The site on the bacterial tryptophan synthase alpha chain poses a mixed chemical problem: prolines and aliphatic side chains lie among charged groups and exposed backbone. A binder has to cover the greasy patches without leaving polar atoms stranded. Every structure and binding outcome described here is computed, not measured.

Target sequence: MTDQNNSQHATRNTQHPTPNSPHSKKLNIYFTAGIPKLEDTPEIMKLIQHSGAQIMEIGMPYSDPVADGPVIQKAHEIALKNGMTIARLFSQLKSVKDEIKIPIVLMGYINPILSFGFEEFCKECKDSGVSGLIIPDLPPIEFEKNYGKILGKFGLNFIFLVTPETPDERIKYLDSLSSGFLYAVSSSSTTGNNAKEINNEEYLQRLADLNLKNPVMVGFGIKNKSDFEKVTEKAAGGIIGTAFVNILLENKDWATKGESFIRSIIN

Starting nanobody: QVQLQESGGGLVQPGGSLRLSCAASGSISSSDTVGWYRQAPGKQREPVAISFGGGFTAYAEPVKGRFTISRDNAQNKVYLQMNSLKPEDTAVYYCWLLSVRRQLESWGQGTQVTVSS

Modelled complex:
């Protein structure tokens, strides 16, 4: 986040209603870079912003994306076949840097990032307008001892994931290392059982009761507006990946369908 | 909750070799990150060798070329082959596992390695 002070420009004294509350629920849209076609990533970014999402999360494709469910794993496979690389993604991000105003979070796995050069990668993130990183396989102890300082040098947030199986003490530890938000995921990507929805509600209440430092963003169980509203009763926002990635993978009028989908969540 | 139990530590002369073994109480997935950390007296616990999912490994600089991490996921075991041991390698060695999918971390109880004449 920038350290720019928030210079309040007094709103013109108009007859318009007071703007929506500053505590509005955040919608974060995830997609994997390089799908459906390699060149589509910048247009998808503009679409996400235009459609009203408040955050975008861009997956850097990898051959073994173990933290992702099967739909997103397929997206990684296709993106790699299309030729997406971290270097190409940075080129694309720079090409739209002045147009994208919502925060960009990159999600990726540690091996390709280390191969790129961790400090060089962070510098390119800053130069490309990236606000934060999610690296699910970066050990938290290594972040605490080393990588966190490098990220801080470039002003990058780092987001850790928690699951229902994560004990409270570990959730608090991960929260203490996190910045931006804490990412709440399910331990299983196979959903659709009402019993699982009840267990997820207990999980979200548990997170709310911990009084964590970071806002919690929920990355599961959101297919429509009703789901989003339910999740955001106890959390700061929601992250939708699978449903949006499916629209891209169908590759049949994804711009119109993608915009309609996002607007149906927030309107 | 995976429990980890180390074995194979002991006393060895400089230049000698040891092989540490770590038995996991549950399955080690190919997607899990596993590793070895060590803690010398009066020092902070430090990484020694980490095996990420997909076969990528990373080694601490002082042990590169002398230590080799390996894993046998079918037997739920992790190994550390330690060659050309030095007195500076004296430490308690801890097996460590990160379940990336579950965001859970497990530590073994540690095994003492002492390199001394």
């Amino acid at each position: 986040m920038t350290d720019q002070n928030n210079s309040q420009h007094a709103t013109r004294n108009t007859q318009h209603p007071t703007p929506n509350s500053p505590h509005s629920k955040k919608l974060n849209i995830y997609f994997t870079a390089g799908i459906p076609k390699l060149e589509d990533t910048p247009e998808i970014m503009k679409l996400i912003q235009h459609s009203g999402a408040q955050i975008m999360e861009i997956g850097m494709p990898y051959s073994d994306p173990v933290a992702d469910g099967p739909v997103i794993q397929k997206a990684h496979e296709i993106a790699l076949k299309n030729g997406m690389t971290i270097a190409r993604l940075f080129s694309q991000l720079k090409s739209v840097k002045d147009e994208i105003k919502i925060p960009i979070v990159l999600m990726g796995y540690i091996n390709p990032i280390l191969s790129f050069g961790f400090e060089e990668f962070c510098k390119e993130c800053k130069d490309s307008g990236v606000s934060g990183l999610i690296i699910p396989d970066l050990p938290p102890i290594e972040f605490e001892k080393n990588y966190g300082k490098i990220l801080g040098k470039f002003g990058l947030n780092f987001i850790f994931l928690v699951t229902p199986e994560t004990p409270d003490e570990r959730i608090k530890y991960l929260d203490s290392l996190s910045s931006g938000f804490l990412y709440a995921v399910s331990s299983s990507s196979t959903t659709g059982n009402n019993a699982k929805e009840i267990n997820n509600e207990e999980y979200l209440q548990r997170l709310a009761d911990l009084n964590l430092k970071n806002p919690v963003m929920v990355g599961f169980g959101i297919k429509n507006k009703s789901d989003f509203e339910k999740v955001t009763e106890k959390a700061a926002g929601g992250i939708i990946g699978t449903a949006f990635v499916n629209i891209l993978l169908e590759n049949k009028d994804w711009a119109t369908k993608g915009e309609s989908f996002i607007r149906s969540i927030i309107n | 909750q995976v429990q980890l139990q180390e074995s194979g530590g002991g006393l060895v002369q400089p230049g000698g070799s040891l092989r540490l073994s770590c038995a996991a109480s549950g399955s080690i997935s190919s997607s899990d990150t596993v590793g070895w950390y060590r803690q010398a007296p009066g020092k902070q616990r430090e990484p020694v060798a980490i095996s990420f999912g997909g076969g990528f490994t990373a080694y601490a600089e002082p042990v590169k070329g002398r230590f080799t991490i390996s894993r046998d996921n079918a037997q739920n075991k992790v190994y550390l082959q330690m060659n050309s041991l030095k007195p500076e390698d004296t430490a308690v060695y801890y097996c460590w596992l990160l379940s990336v999918r579950r965001q859970l971390e497990s530590w073994g109880q540690g095994t003492q390695v002492t390199v001394s004449s």

Residues are numbered sequentially along each chain, not by an antibody scheme. Each mutant is built on, and compared with, the working design, the best so far.

Would Ile50Val with Phe52Leu bind better or worse than the starting design? In CDR2, Ile50 grazes target Pro139 and Glu142, while Phe52 rests on target Ile110.

Prediction: Far worse. No reliable pose emerges. Both side chains shrink, which may loosen the fit, but this pair cannot separate their effects.

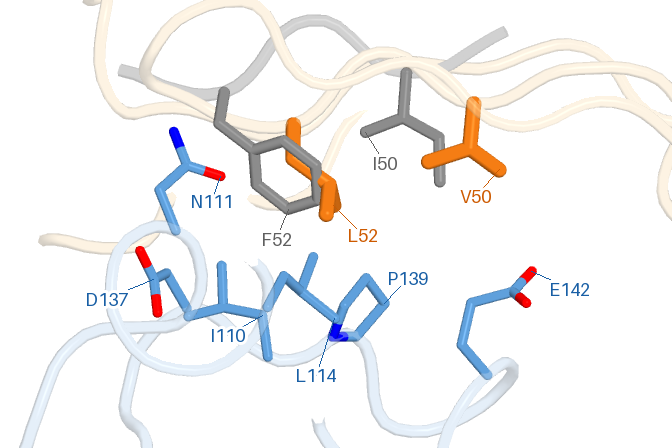
Ile50Val and Phe52Leu near target Ile110, Pro139 and Glu142, with old side chains gray, new ones orange and target residues blue. The close-ups each come from a single predicted structure, whose polar contacts are dashed; the text counts only contacts that most of the models share.

How does Glu105Trp rate as a modification? This CDR3 glutamate lies against target Arg170 and forms a salt bridge with it.

Prediction: Very harmful, most likely. The mutant has no dependable pose. A bulky, neutral indole cannot supply the charge pairing, a plausible cause.

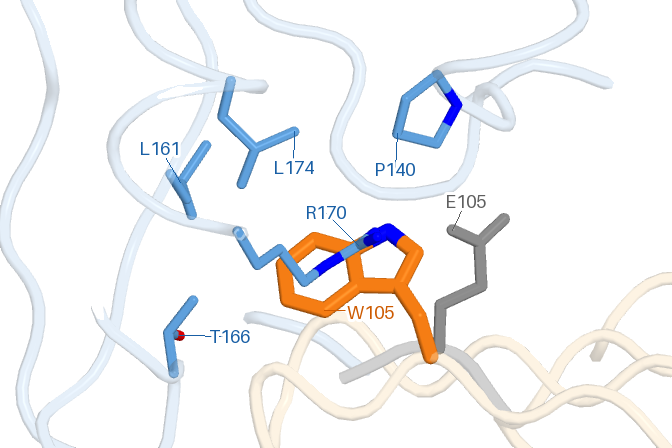
Glu105Trp, laid onto the earlier design's pose, near target Pro140 and Arg170.

What is the verdict on Ser31Asp with Trp96Val? Ser31 in CDR1 touches target Val66, and Trp96 in CDR3 covers target Pro139.

Prediction: Unfavorable, with weaker binding. Asp31 still meets Val66, but Val96 makes no lasting contact. Losing a ring over proline could be costly, as could placing an acid near target Asp64.

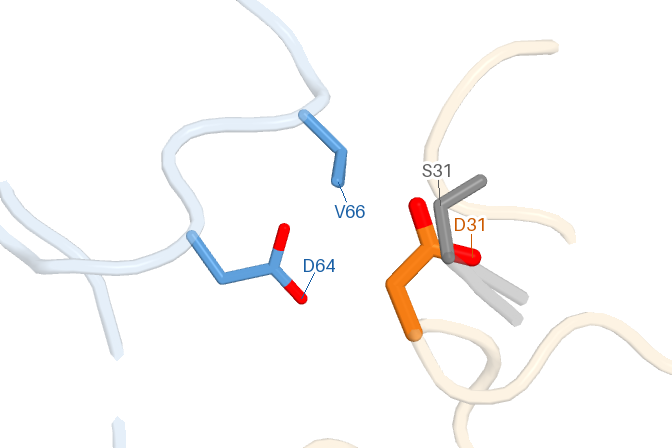
Ser31Asp beside target Asp64 and Val66.

Do Arg101Ile and Leu104Asn leave binding unchanged? In CDR3, Arg101 hydrogen-bonds to the backbone of target Val66, and Leu104 leans on target Glu165 and Pro167.

Prediction: No, binding falls sharply. Ile101 contacts target Val66 and Thr190 without the hydrogen bond, and Asn104 keeps only Pro167. Either loss may matter.

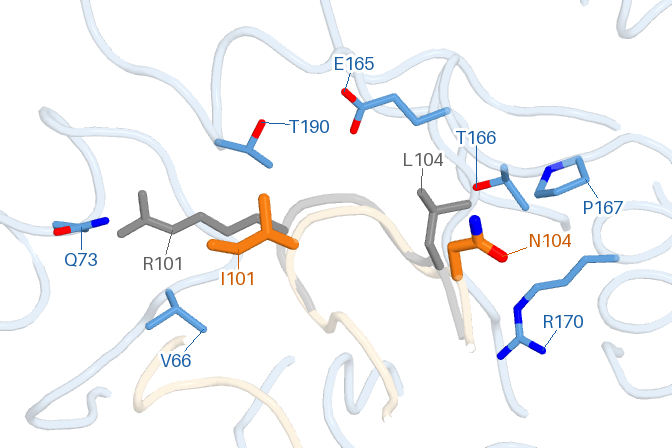
Arg101Ile and Leu104Asn among target Val66, Glu165, Pro167 and Thr190.

Should Phe52Leu on its own be avoided? The original ring sits against target Ile110.

Prediction: Yes, binding drops steeply. Leu52 contacts target Pro139 instead, and the framework loses hydrogen bonds to target Glu142 and Lys145. Hydrophobicity alone seems insufficient here, and this mutation could account for the earlier result with Ile50Val.

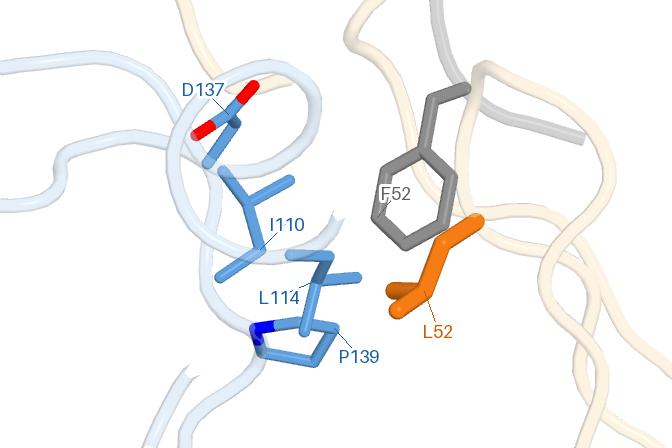
Phe52Leu near target Ile110 and Pro139.

Would Phe52Tyr, which adds a hydroxyl to the ring touching target Ile110, bind better or worse?

Prediction: Better. Tyr52 retains Ile110 and also reaches target Asp137. It probably preserves the flat packing surface while offering a polar tip to a partly polar neighborhood. This mutant becomes the working design.

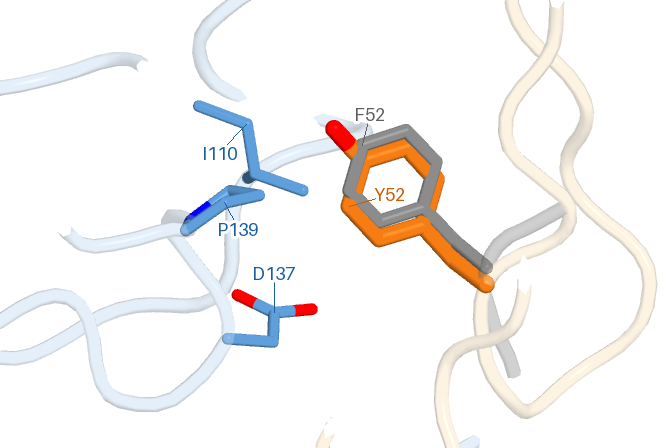
Phe52Tyr with target Ile110, Asp137 and Pro139.

How does Leu98Arg rate? This CDR3 leucine only brushes target Asp137, Pro139 and Arg170.

Prediction: Harmful, most likely. Arg98 hydrogen-bonds to the backbone of target Pro136 and lies along Pro139 and Pro140, but brings positive charge close to Arg170. Repulsion may outweigh the gains, and binder Arg101 and Arg102 also lose hydrogen bonds.

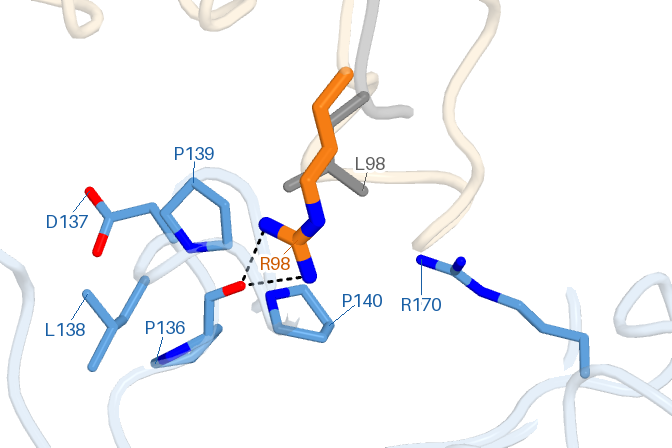
Leu98Arg near target Pro136, Pro139, Pro140 and Arg170.

What is the verdict on Ala58Val with Leu98Tyr? Ala58 in CDR2 has no stable contact, and Leu98 skims target Asp137, Pro139 and Arg170.

Prediction: Favorable, with stronger binding. Tyr98 hydrogen-bonds to the backbone of target Pro136 and packs against Asp137, Pro139 and Pro140, while Val58 just reaches target Leu114 and Tyr147. Tyrosine offers much of what arginine did without the charge, an appealing explanation, although neither mutation is isolated. Both join the working design.

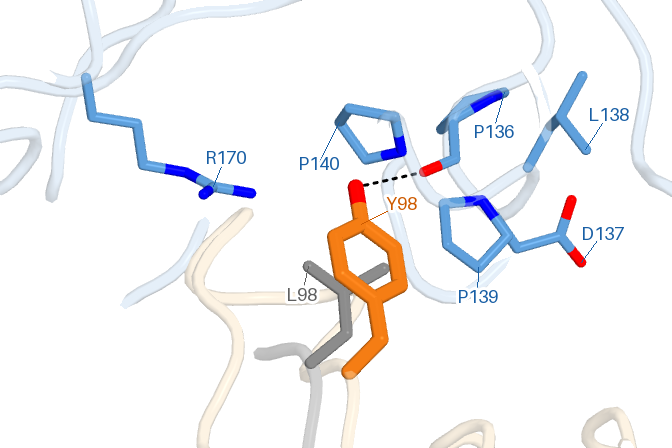
Leu98Tyr beside target Pro136, Asp137, Pro139 and Pro140.

Does Ser99Asp leave binding unchanged? This CDR3 serine makes no persistent contact with the target.

Prediction: Yes, essentially unchanged. Asp99 finds no partner either, so its charge probably stays in solvent. The working design keeps serine.

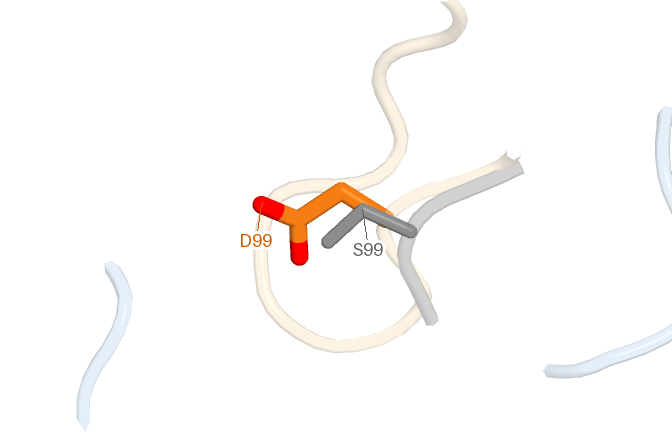
Ser99Asp, with no target residue close enough to be drawn.

Should Glu105Tyr be avoided? The glutamate still forms its salt bridge with target Arg170.

Prediction: Yes, binding drops heavily. Tyr105 packs against target Pro140 and Arg170, but the salt bridge disappears, as does binder Gln103's backbone hydrogen bond to Arg170. Aromatic contact appears a poor substitute for opposite charge.

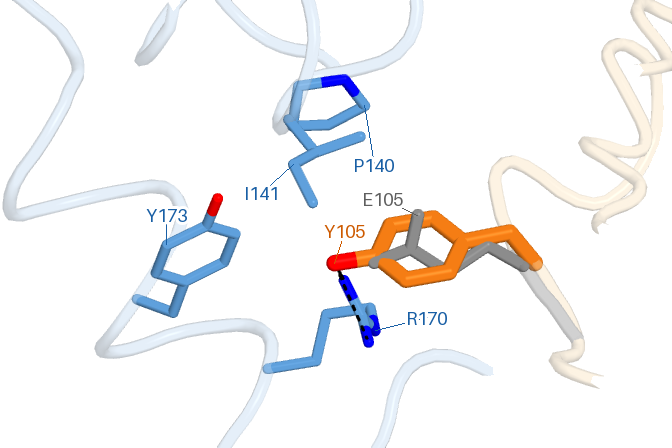
Glu105Tyr near target Pro140 and Arg170.

Would Gly55Tyr with Glu105Asn bind better or worse? Gly55 in CDR2 lightly touches target Asn111, and Glu105 pairs with target Arg170.

Prediction: Worse. The backbone of Tyr55 hydrogen-bonds to Asn111, while Asn105 hardly reaches Arg170. Losing the salt bridge fits the other results at 105, though Tyr55 may contribute.

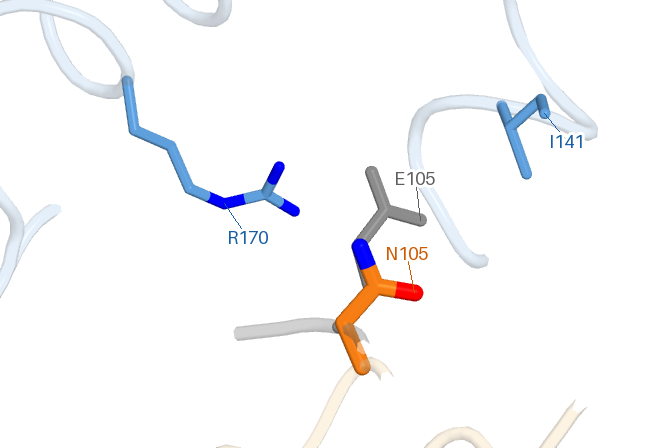
Glu105Asn near target Ile141 and Arg170.

How does Arg102His with Gln103Trp rate? In CDR3, Arg102 now only grazes target Thr163 and Glu165. Gln103 contacts target Leu161 and Thr163 and hydrogen-bonds to Pro136 and Arg170.

Prediction: Neutral, most likely. His102 has no steady partner. Trp103 preserves those glutamine contacts and adds packing on target Pro136 and Val185, but binder Tyr98 loses its hydrogen bond to Pro136. Gains and losses may cancel, and neither mutation is kept.

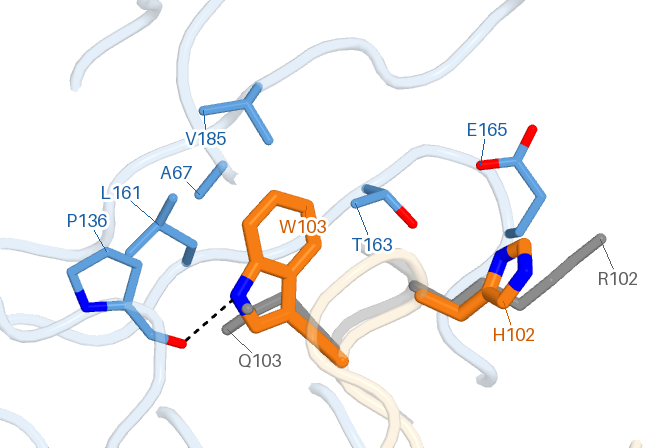
Arg102His and Gln103Trp among target Pro136, Leu161, Thr163 and Val185.

What is the verdict on Tyr98Trp with Arg101Lys? Tyr98 hydrogen-bonds to target Pro136 and lies on Asp137, Pro139 and Pro140. Arg101 by now makes only glancing contact with target Val66 and Thr190.

Prediction: Unfavorable, with weaker binding. Trp98 keeps Pro139 and Pro140 but loses the hydrogen bond and Asp137, while Lys101 remains peripheral. The larger ring may fit less well, though lysine could share the blame.

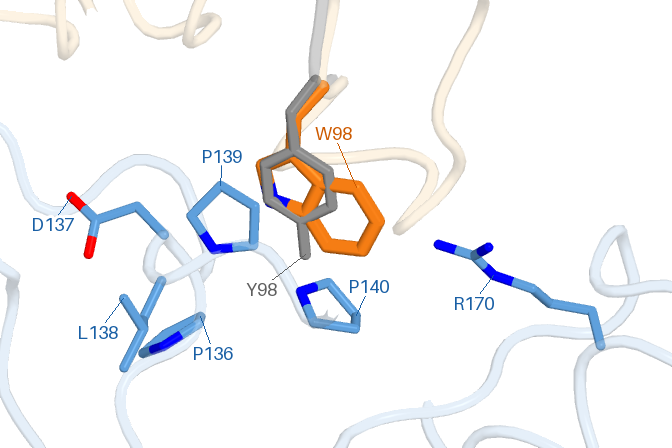
Tyr98Trp near target Pro136, Asp137, Pro139 and Pro140.

Does Gly54Phe leave binding unchanged? This CDR2 glycine just touches target Tyr62 and Asn111.

Prediction: No, binding goes far down. Phe54 presses against target Asp64. A nonpolar ring may cut that carboxylate off from water, or the loop may need glycine's flexibility; the contacts do not settle it.

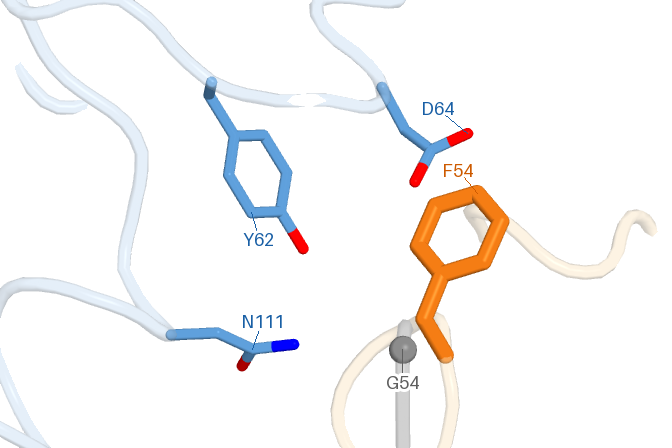
Gly54Phe among target Tyr62, Asp64 and Asn111.

Should Tyr52Val be avoided? In the working design, the tyrosine spans target Ile110, Leu114 and Pro139.

Prediction: Yes, binding drops sharply. Val52 scarcely reaches target Ile110 and Asn111, and binder Thr33 loses contact with Pro139. Together with the leucine result, this suggests the position needs an aromatic ring's reach and shape.

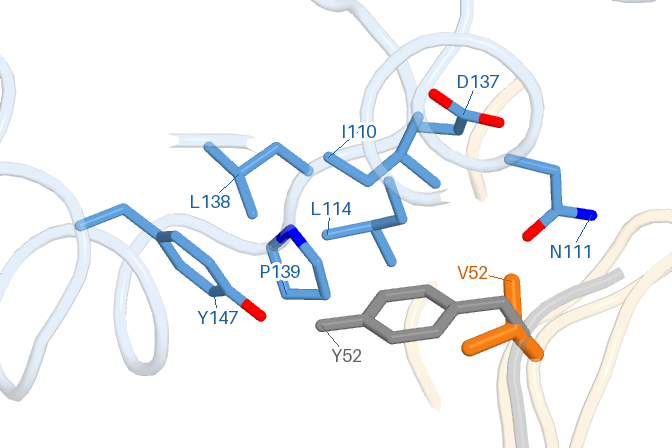
Tyr52Val near target Ile110, Asn111, Leu114 and Pro139.

Would Thr33Val bind better or worse? This CDR1 threonine rests against target Pro139.

Prediction: Better. Val33 keeps that contact with a methyl in place of the hydroxyl. The shape is similar, but a wholly nonpolar side chain probably suits the proline ring better. The mutation is kept.

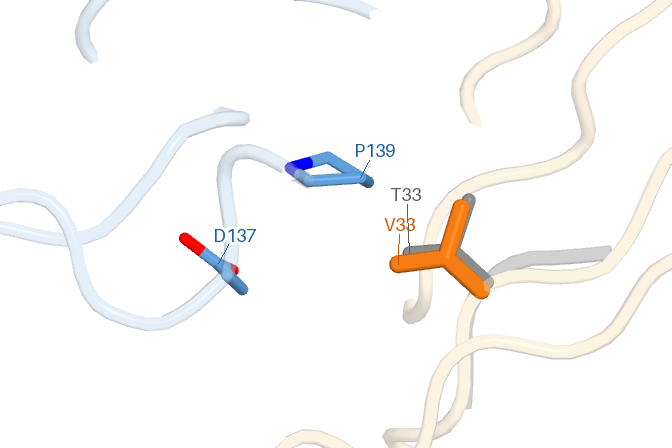
Thr33Val beside target Asp137 and Pro139.

The best design overall carries Thr33Val, Phe52Tyr, Ala58Val and Leu98Tyr. It has a confidently modelled interface and is predicted to bind far better than the start.

Final sequence: QVQLQESGGGLVQPGGSLRLSCAASGSISSSDVVGWYRQAPGKQREPVAISYGGGFTVYAEPVKGRFTISRDNAQNKVYLQMNSLKPEDTAVYYCWLYSVRRQLESWGQGTQVTVSS

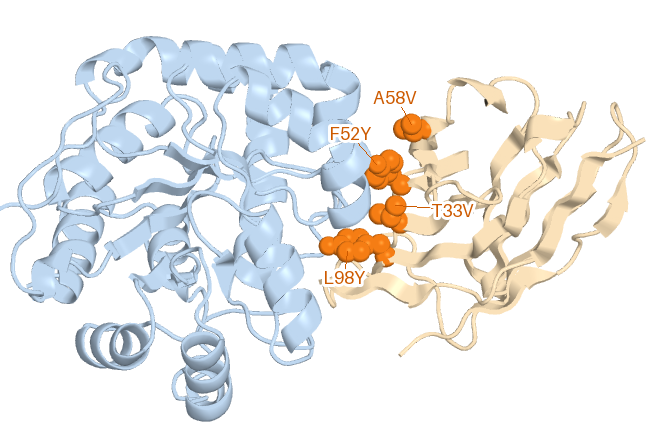
The final complex, with the target pale blue, the binder pale orange and side chains that differ from the start as orange spheres.

What does this target want from a binder? The predictions favor nonpolar cover for target Pro139, supplied by binder Val33, Trp96 and Tyr98, the last introduced together with Val58. They favor an aromatic at binder position 52, preferably tyrosine, against target Ile110 and Leu114, and glutamate at 105 opposite target Arg170. Binder Gln103 adds hydrogen bonds to target Pro136 and Arg170, while framework Tyr37 and Trp107 cover target Ile141.

Binder position 99 appears to tolerate an acid, and 102 and 103 accept histidine and tryptophan together. The predictions argue against aliphatic replacements at 52, a bulky ring at 54, positive charge at 98 and giving up the salt bridge at 105, even in exchange for new packing.